Interface edits in a minibinder against a ricin B lectin domain-containing protein

The target is a ricin B lectin domain-containing protein from Bacteroidales, possibly a single domain of it.

Target sequence: MDKSKVNFSKPMLIQSVAFKDVFLRMDGKGISTTCGAGAGKVNCQRSMAPTGAFKVQKQTDGTFTIESSKYPGVFLRMDGNGIHAFAGSGSGRVNCQFGASAWERFKLHEQSDGSYTIESAAFPNVFLRMDGNNPSRKEEDFGTVNCQYGAGAYEKFYLQNMPEIQNVKDMFNKITK

Starting binder sequence: QVLTDDQKDMIAFAKELDKLTDRVLRLKKKGGQKQRMLAAVEKHAKKFPWAAHYFDPIKKAIQ

Predicted structure:
Amino acid sequence: MDKSKVNFSKPMLIQSVAFKDVFLRMDGKGISTTCGAGAGKVNCQRSMAPTGAFKVQKQTDGTFTIESSKYPGVFLRMDGNGIHAFAGSGSGRVNCQFGASAWERFKLHEQSDGSYTIESAAFPNVFLRMDGNNPSRKEEDFGTVNCQYGAGAYEKFYLQNMPEIQNVKDMFNKITK
Amino acid sequence: QVLTDDQKDMIAFAKELDKLTDRVLRLKKKGGQKQRMLAAVEKHAKKFPWAAHYFDPIKKAIQ
Repeated sequence: MDKSKVNFSKPMLIQSVAFKDVFLRMDGKGISTTCGAGAGKVNCQRSMAPTGAFKVQKQTDGTFTIESSKYPGVFLRMDGNGIHAFAGSGSGRVNCQFGASAWERFKLHEQSDGSYTIESAAFPNVFLRMDGNNPSRKEEDFGTVNCQYGAGAYEKFYLQNMPEIQNVKDMFNKITK
Repeated sequence: QVLTDDQKDMIAFAKELDKLTDRVLRLKKKGGQKQRMLAAVEKHAKKFPWAAHYFDPIKKAIQ
């Protein structure tokens, strides 16, 4: 097995398996203190961008935190309260929190195809869900991110380290032209 | 044509990286400019925390 595909010591992108070129996006602008209900916005986007760069860090208890690389100290937060069954459009709420507590901890489950599912440590069997079914939306607000009870196609992600510097520059050329 | 905050951030990073690379190459040819080069690299890396790791090869080349 090729373990060199993902290096957890370096920042990474979190890409949908179900939706080609759709990446997790975290907008943590202005978040510098804890908020009981969380804050910011978590959705998805069509390309690599600074809001899609994450530090995925294993904790001593074996869970992981998912911290924004663009907004240091801002963590992915999943509120799975009340979720006990599959919902066709997903449910719950995914947003951000300054600092990491119980709702910012996750279990990562590597699948046989090399993808991962991302389960809430606080809400067992509640998984991160990304729905990229909005191709006409703007790049920075392309689709929705919420929760799902159990893991299916929308709950699988490829973890990949940030691209080479030349690829990043090529993306800039596409944006400015 | 309105650029997003992320798009502006990426464009600024690319421009600053090019400027920094040119400056480091010029200062390296002069010799004795190591602290000045390292300070410039650190200043730029702080502006782009999502891209700070892209500055590591430049720091390494300065010694």

All structures and binding effects described here are computed, and only experiments could establish whether they hold.

The D5N mutant underperforms the starting binder in silico. D5, in the binder's first helix, only grazes target K29 and K70, and with asparagine there the complex cannot be modelled reliably. A negative charge near these lysines may matter despite the light contact. The starting binder remains the incumbent, the best design so far.

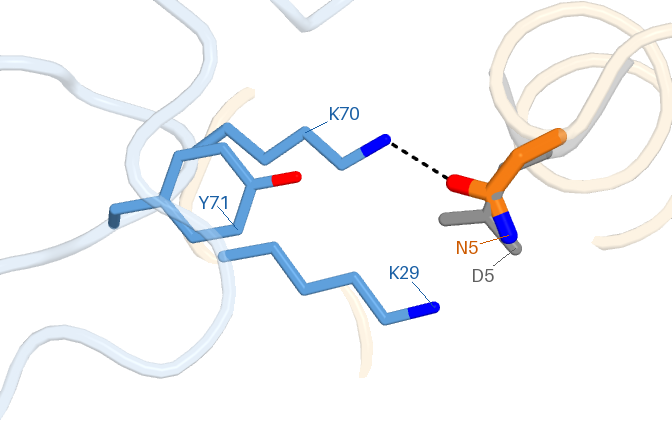
D5N near target K29, K70 and Y71, with the old side chain in gray, the new one in orange and target residues in blue. The close-ups each come from a single predicted structure, whose polar contacts are dashed; the description keeps to bonds found in a majority of the models.

M10F yields a large predicted gain. In the first helix, methionine lies against target P50 and F172, whereas phenylalanine lies against A49 and P50, and the binder shifts on the target. Binder F13 trades target F172 for V168, and binder L17 reaches N167 and V168, while binder Q7 and I11 lose target I175 and T176. The benefit may come from this repositioning as much as from the ring resting on a proline. M10F becomes the incumbent.

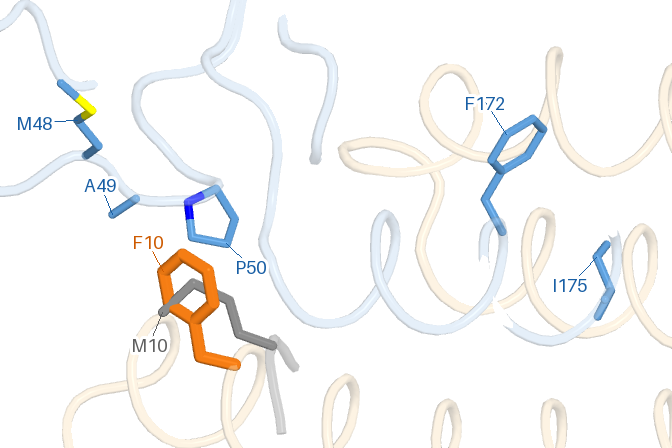
M10F with target A49, P50, F172 and I175.

D9E is predicted to be strongly harmful. D9, also in the first helix, forms a salt bridge with target K70, and the glutamate mutant has no dependable binding pose. Charge is conserved, so the extra methylene may be hard to accommodate in this particular background. The edit is dropped.

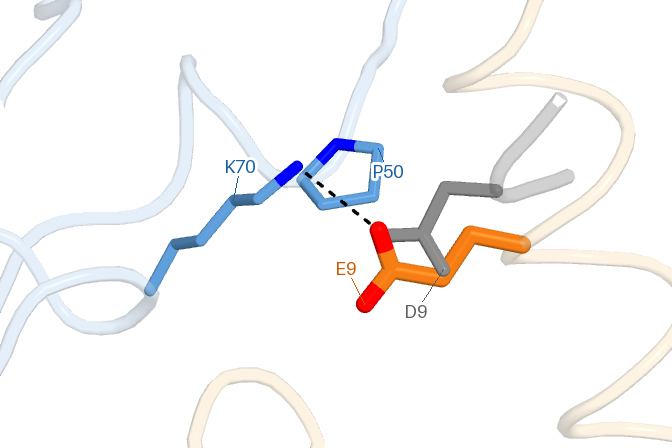
D9E beside target P50 and K70.

D9E+F10I+A14N outperforms the incumbent in silico. E9 rests against target K70 without the salt bridge, and I10 keeps target P50 but releases A49. Where A14 merely brushed target N167, N14 hydrogen bonds to it, a natural pairing of amides. Binder K28 loses a hydrogen bond to the backbone of target K177, and binder W50 leaves target I165. Since D9E was harmful alone, one or both companion edits probably offset it or change its surroundings. All three are carried forward.

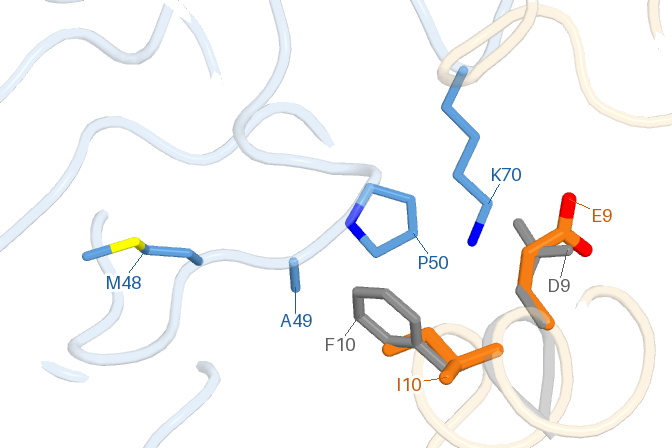
F10I and D9E with target M48, A49, P50 and K70.

D6S+T21Y+P57F is predicted to destabilize the complex severely. In the incumbent, binder D6 nestles against target A49, P50 and T51, hydrogen bonds to T51 and its backbone, and forms a salt bridge with K70. Binder T21 touches target M171, and P57, in the binder's third helix, touches target F172. The mutant cannot be placed with confidence. Serine lacks the charge for that salt bridge and the new rings may crowd the interface, but these effects are not separable. The incumbent stays.

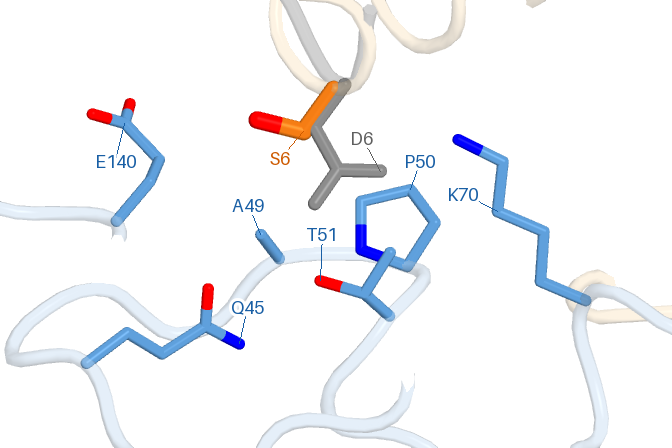
D6S, overlaid on the earlier design's pose, with target A49, P50, T51 and K70.

K28L+P57D+I58V produces a large predicted loss and is discarded. L28 lies against target I175 but cannot form the backbone hydrogen bond that K28 made there. D57 still meets target F172, now setting a charge beside an aromatic ring. The shorter V58 keeps target M171 and F172 and loses I175, while binder A61 gains contact with F172. The lost hydrogen bond and the carboxylate on a nonpolar surface are both plausible costs.

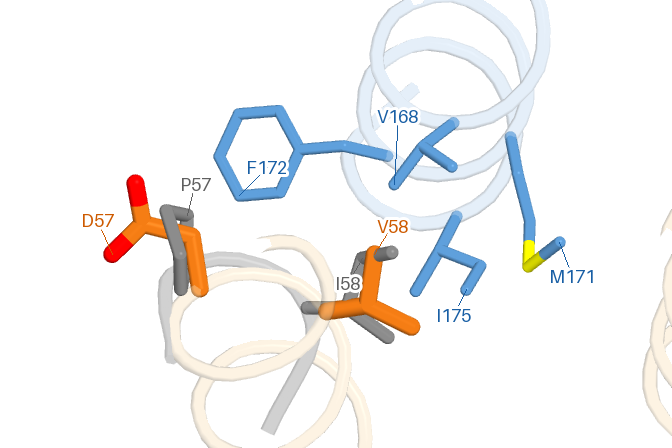
I58V and P57D with target V168, M171, F172 and I175.

P49D+P57S+I58Q underperforms badly in silico. The binder's loop residue P49 normally sits against target P72, P57 against target F172, and I58 against target M171, F172 and I175. Each edit puts a polar group into a nonpolar contact, which may be why no trustworthy pose emerges. None is kept.

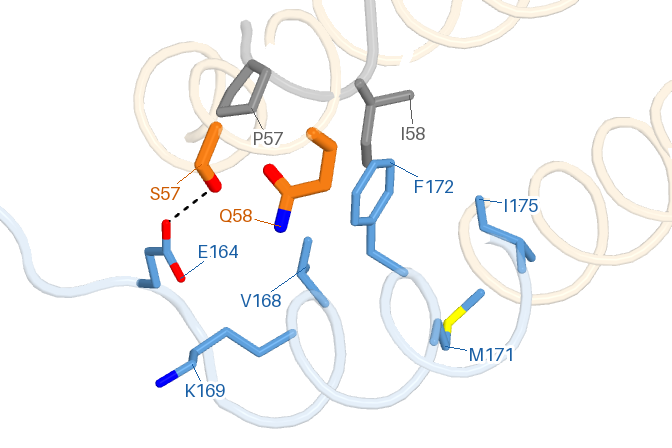
I58Q and P57S near target V168, M171, F172 and I175.

For D6E+Q7F+L25I, the prediction is a large loss. E6 still touches target A49 and hydrogen bonds to T51, but it gives up P50 and the T51 backbone bond, and its salt bridge moves from K70 to target R25. F7 reaches target S47, where Q7 had no stable partner, and I25 keeps target K174 but loses I175. Binder E9 takes up a salt bridge with K70, and binder T4 leaves target E140. The new contacts apparently do not make up for the old ones, and the incumbent is retained.

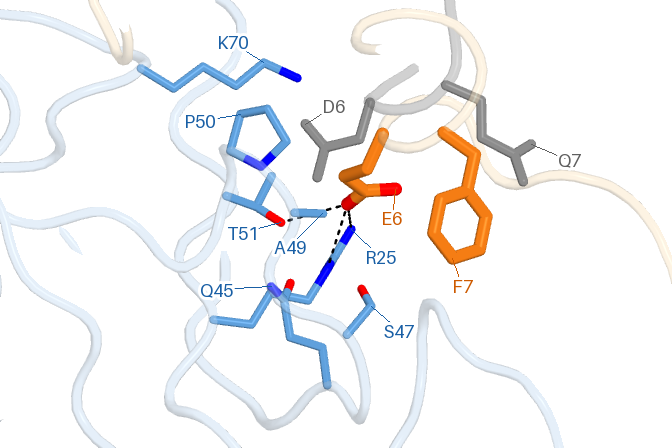
D6E and Q7F with target R25, S47, T51 and K70.

E9S+Y54D is predicted to stabilize the complex. S9 hydrogen bonds to target K70, which E9 only leaned against. In the third helix, Y54 lay along target P163, E164 and I165 and hydrogen bonded to the P163 backbone; D54 instead bonds to the I165 backbone and touches I165 and V168. Short polar side chains seem well matched to these nearby donors, although either edit could account for the gain. This mutant becomes the incumbent.

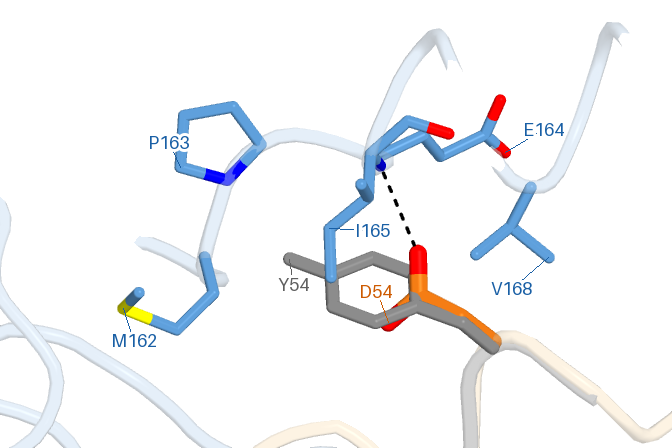
Y54D with target P163, E164, I165 and V168.

V24A is predicted to be harmless, with no clear benefit. In the first helix, V24 touches target M171 and I175, and alanine retains only I175. Binder K28 gains contact with I175 and a hydrogen bond to the backbone of target K177, which may compensate. The incumbent keeps valine.

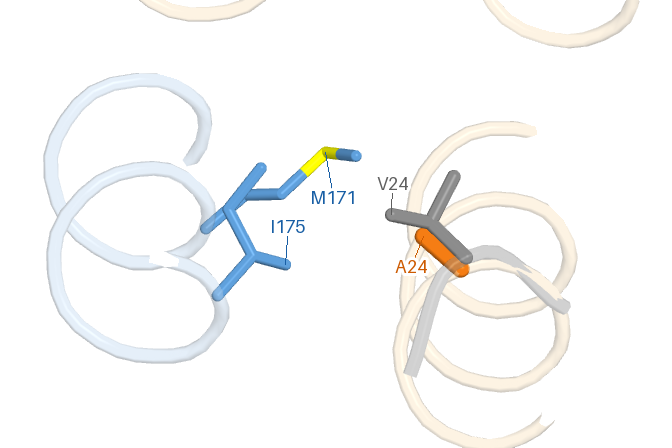
V24A beside target M171 and I175.

I58V alone performs about as well as the incumbent in silico and is not adopted. I58 here contacts target M171 and F172, and valine keeps both while adding I175. Either branched hydrophobe appears to fit. This suggests that the loss with K28L+P57D+I58V came mainly from the other edits, though the background differed.

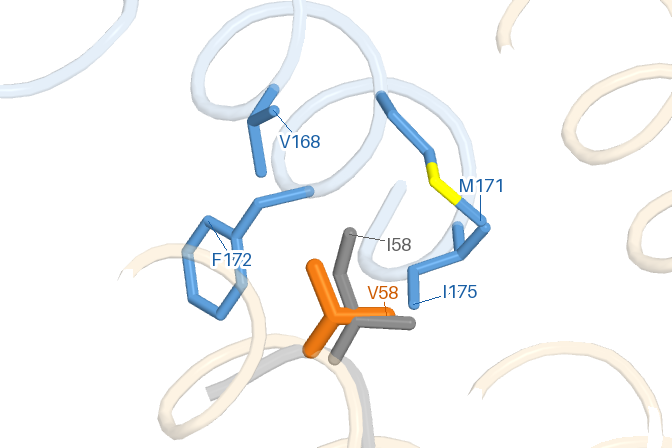
I58V with target V168, M171, F172 and I175.

A51L is predicted to be very harmful. A51, in the binder loop before the third helix, only just reaches target I165. Leucine makes fuller contact, but binder F13 loses I165, and binder D54 loses its packing against I165 and V168. The larger side chain seems to displace its neighbours from the target, so alanine stays.

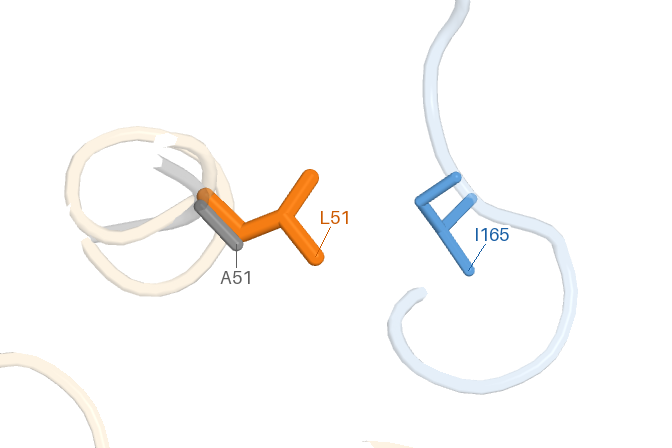
A51L beside target I165.

D5E+S9V+F55K brings a large predicted loss. The incumbent's D5 forms a salt bridge with target K29, whereas E5 only skims K29 and K70. V9 has no hydroxyl to continue the hydrogen bond to K70. In the third helix, F55 rests on target V168, but K55 finds no lasting partner. Binder W50 gains target I165 and binder L25 loses target K174. Every edit removes an interaction, so any could contribute, and none is carried forward.

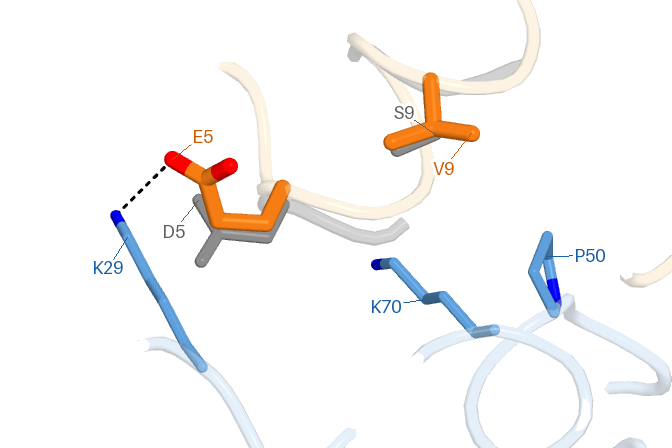
D5E and S9V with target K29, P50 and K70.

F13W+K28L+D54Y falls far short of the incumbent in silico and is set aside. Binder F13 and D54 both contact target I165 and V168, while D54 and K28 hydrogen bond to the target backbone at I165 and I175, respectively. The mutant's placement is too uncertain to assign new contacts. Enlarging both residues around I165 may overfill that site, and leucine cannot replace the lysine's hydrogen bond.

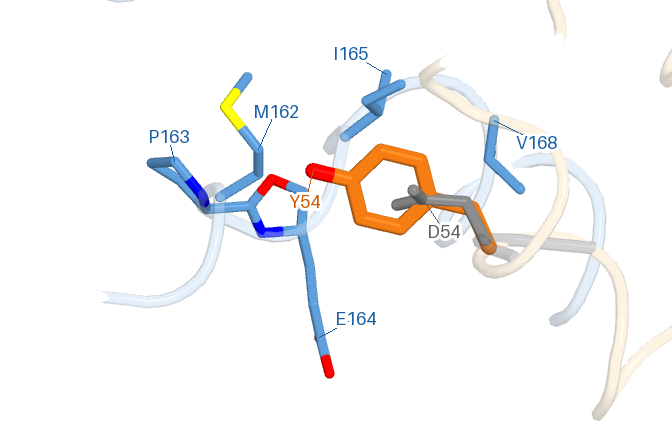
D54Y, superimposed on the earlier design's pose, with target P163, E164, I165 and V168.

L20Y+F55L is predicted to destabilize the complex greatly. Binder L20 meets target M171 and F55 meets target V168, and the mutant yields no reliable arrangement. Both replacements are largely nonpolar, so shape may be the difficulty, but the contacts do not explain the result. The incumbent is unchanged.

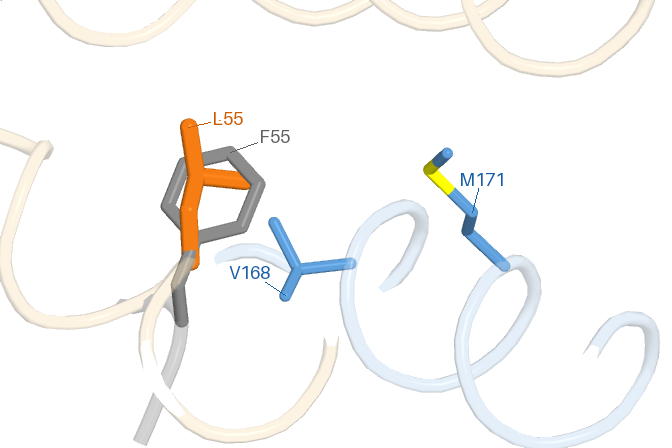
F55L near target V168 and M171.

L25Q+P49T+D54Y underperforms by a wide margin in silico. Q25 keeps target K174 but loses I175. T49 stays against target P72 and adds a hydrogen bond to the backbone of target S69. Y54 returns to target P163, E164 and I165, bonding to the M162 and P163 backbone at the expense of the I165 bond and the V168 contact. Binder K28 and I62 gain contact with I175. Added hydrogen bonds thus do not ensure a predicted gain. Tyrosine 54 was present in earlier incumbents and may not explain so large a loss alone. The mutant is rejected.

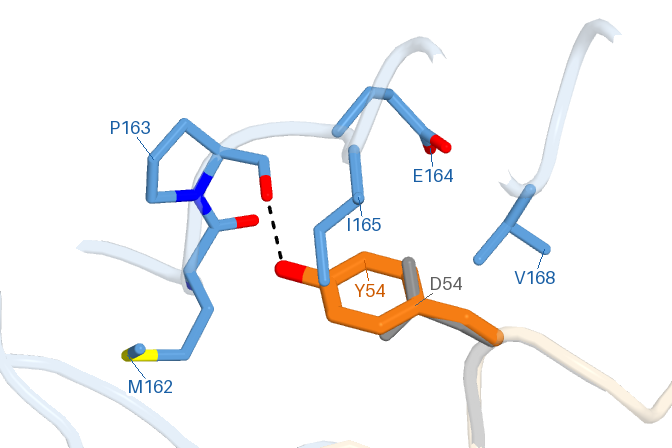
D54Y with target M162, P163, E164, I165 and V168.

I10K+N14A+D54N is predicted to be harmful. K10 still lies against target P50, and N54 preserves the aspartate's backbone hydrogen bond and its contacts with target I165 and V168. A14, however, loses the hydrogen bond to target N167 and is left in marginal contact. That is the most visible cost, although the charge changes at binder positions 10 and 54 may also matter. The incumbent stands.

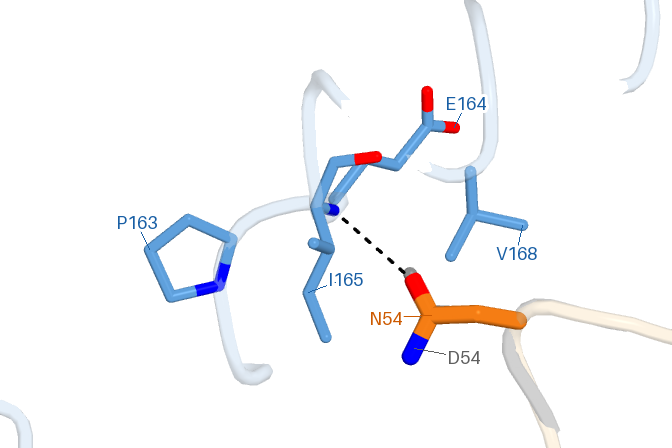
D54N with target P163, E164, I165 and V168.

D6Y+F55M results in a large predicted loss and is not kept. Tyrosine replaces the compact carboxylate that engages target T51 and K70, and flexible methionine replaces the ring on target V168. No convincing pose is obtained. The bulk and missing charge at binder position 6 are likely contributors, but a role for F55M cannot be excluded.

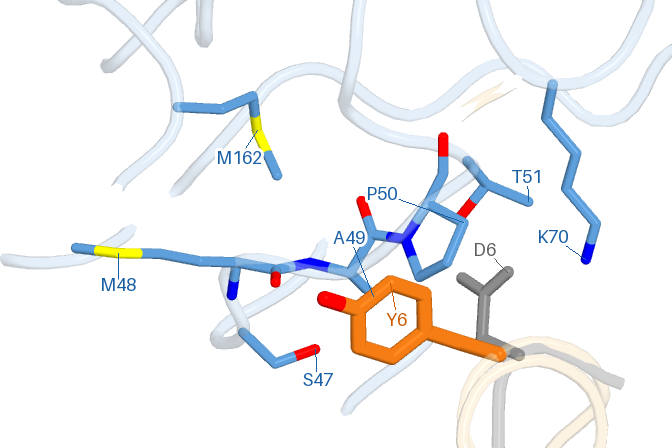
D6Y, placed on the earlier design's pose, with target A49, P50, T51 and K70.

D6E+P49I is likewise predicted to be strongly harmful, and the incumbent remains. Glutamate lengthens the side chain that fits against target A49, P50, T51 and K70, and isoleucine replaces the loop proline facing target P72. The pose is again unresolved. As with the earlier D6E mutant, conserving the charge is not enough, perhaps because reach matters, although loss of the proline could also loosen the loop.

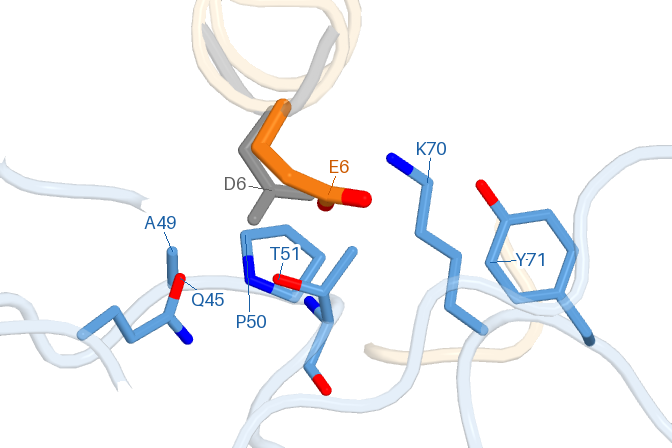
D6E, laid over the earlier design's pose, with target A49, P50, T51 and K70.

The best design overall is the incumbent established by E9S+Y54D, which differs from the start by D9S+M10I+A14N+Y54D. It far outperforms the starting binder in silico, and its interface is predicted with confidence.

Final binder sequence: QVLTDDQKSIIAFNKELDKLTDRVLRLKKKGGQKQRMLAAVEKHAKKFPWAAHDFDPIKKAIQ

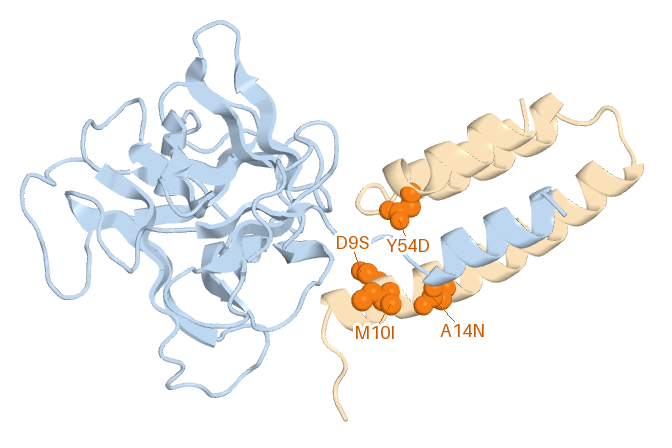
The final complex, with the target in pale blue, the binder in pale orange and the side chains that differ from the start as orange spheres.

The predictions favor short polar side chains where the binder's first helix meets target K29, T51 and K70. Binder D5 pairs with K29, D6 engages both T51 and K70, and S9 hydrogen bonds to K70. Every mutant that replaces D6 shows a large predicted loss, though each also carries other edits. Binder position 10 appears suited to a hydrophobe such as isoleucine or phenylalanine against target P50, and position 14 to an asparagine that bonds to target N167. At position 54, the favored design uses a short hydrogen-bond acceptor directed at the backbone of target I165.

Along the target surface formed by I165, V168, M171, F172 and I175, the predictions favor closely fitted, mostly nonpolar side chains: binder F13, L17, L20, T21, L25, F55, P57 and I58, with K28 bonding to the I175 backbone. In the binder loop, P49 lies against target P72, and W50 against target P50, S69 and K70. Alanine at binder position 24 and valine at 58 are each tolerated.

The clearest things to avoid, by these predictions, are extra bulk at binder position 51 and neutralizing D5. Combinations that put polar groups or larger rings on the nonpolar surface also fare poorly, though the individual edits are not isolated. Even a conservative edit such as D9E can depend on its neighbours, and a new contact is of little predicted value if it displaces established ones.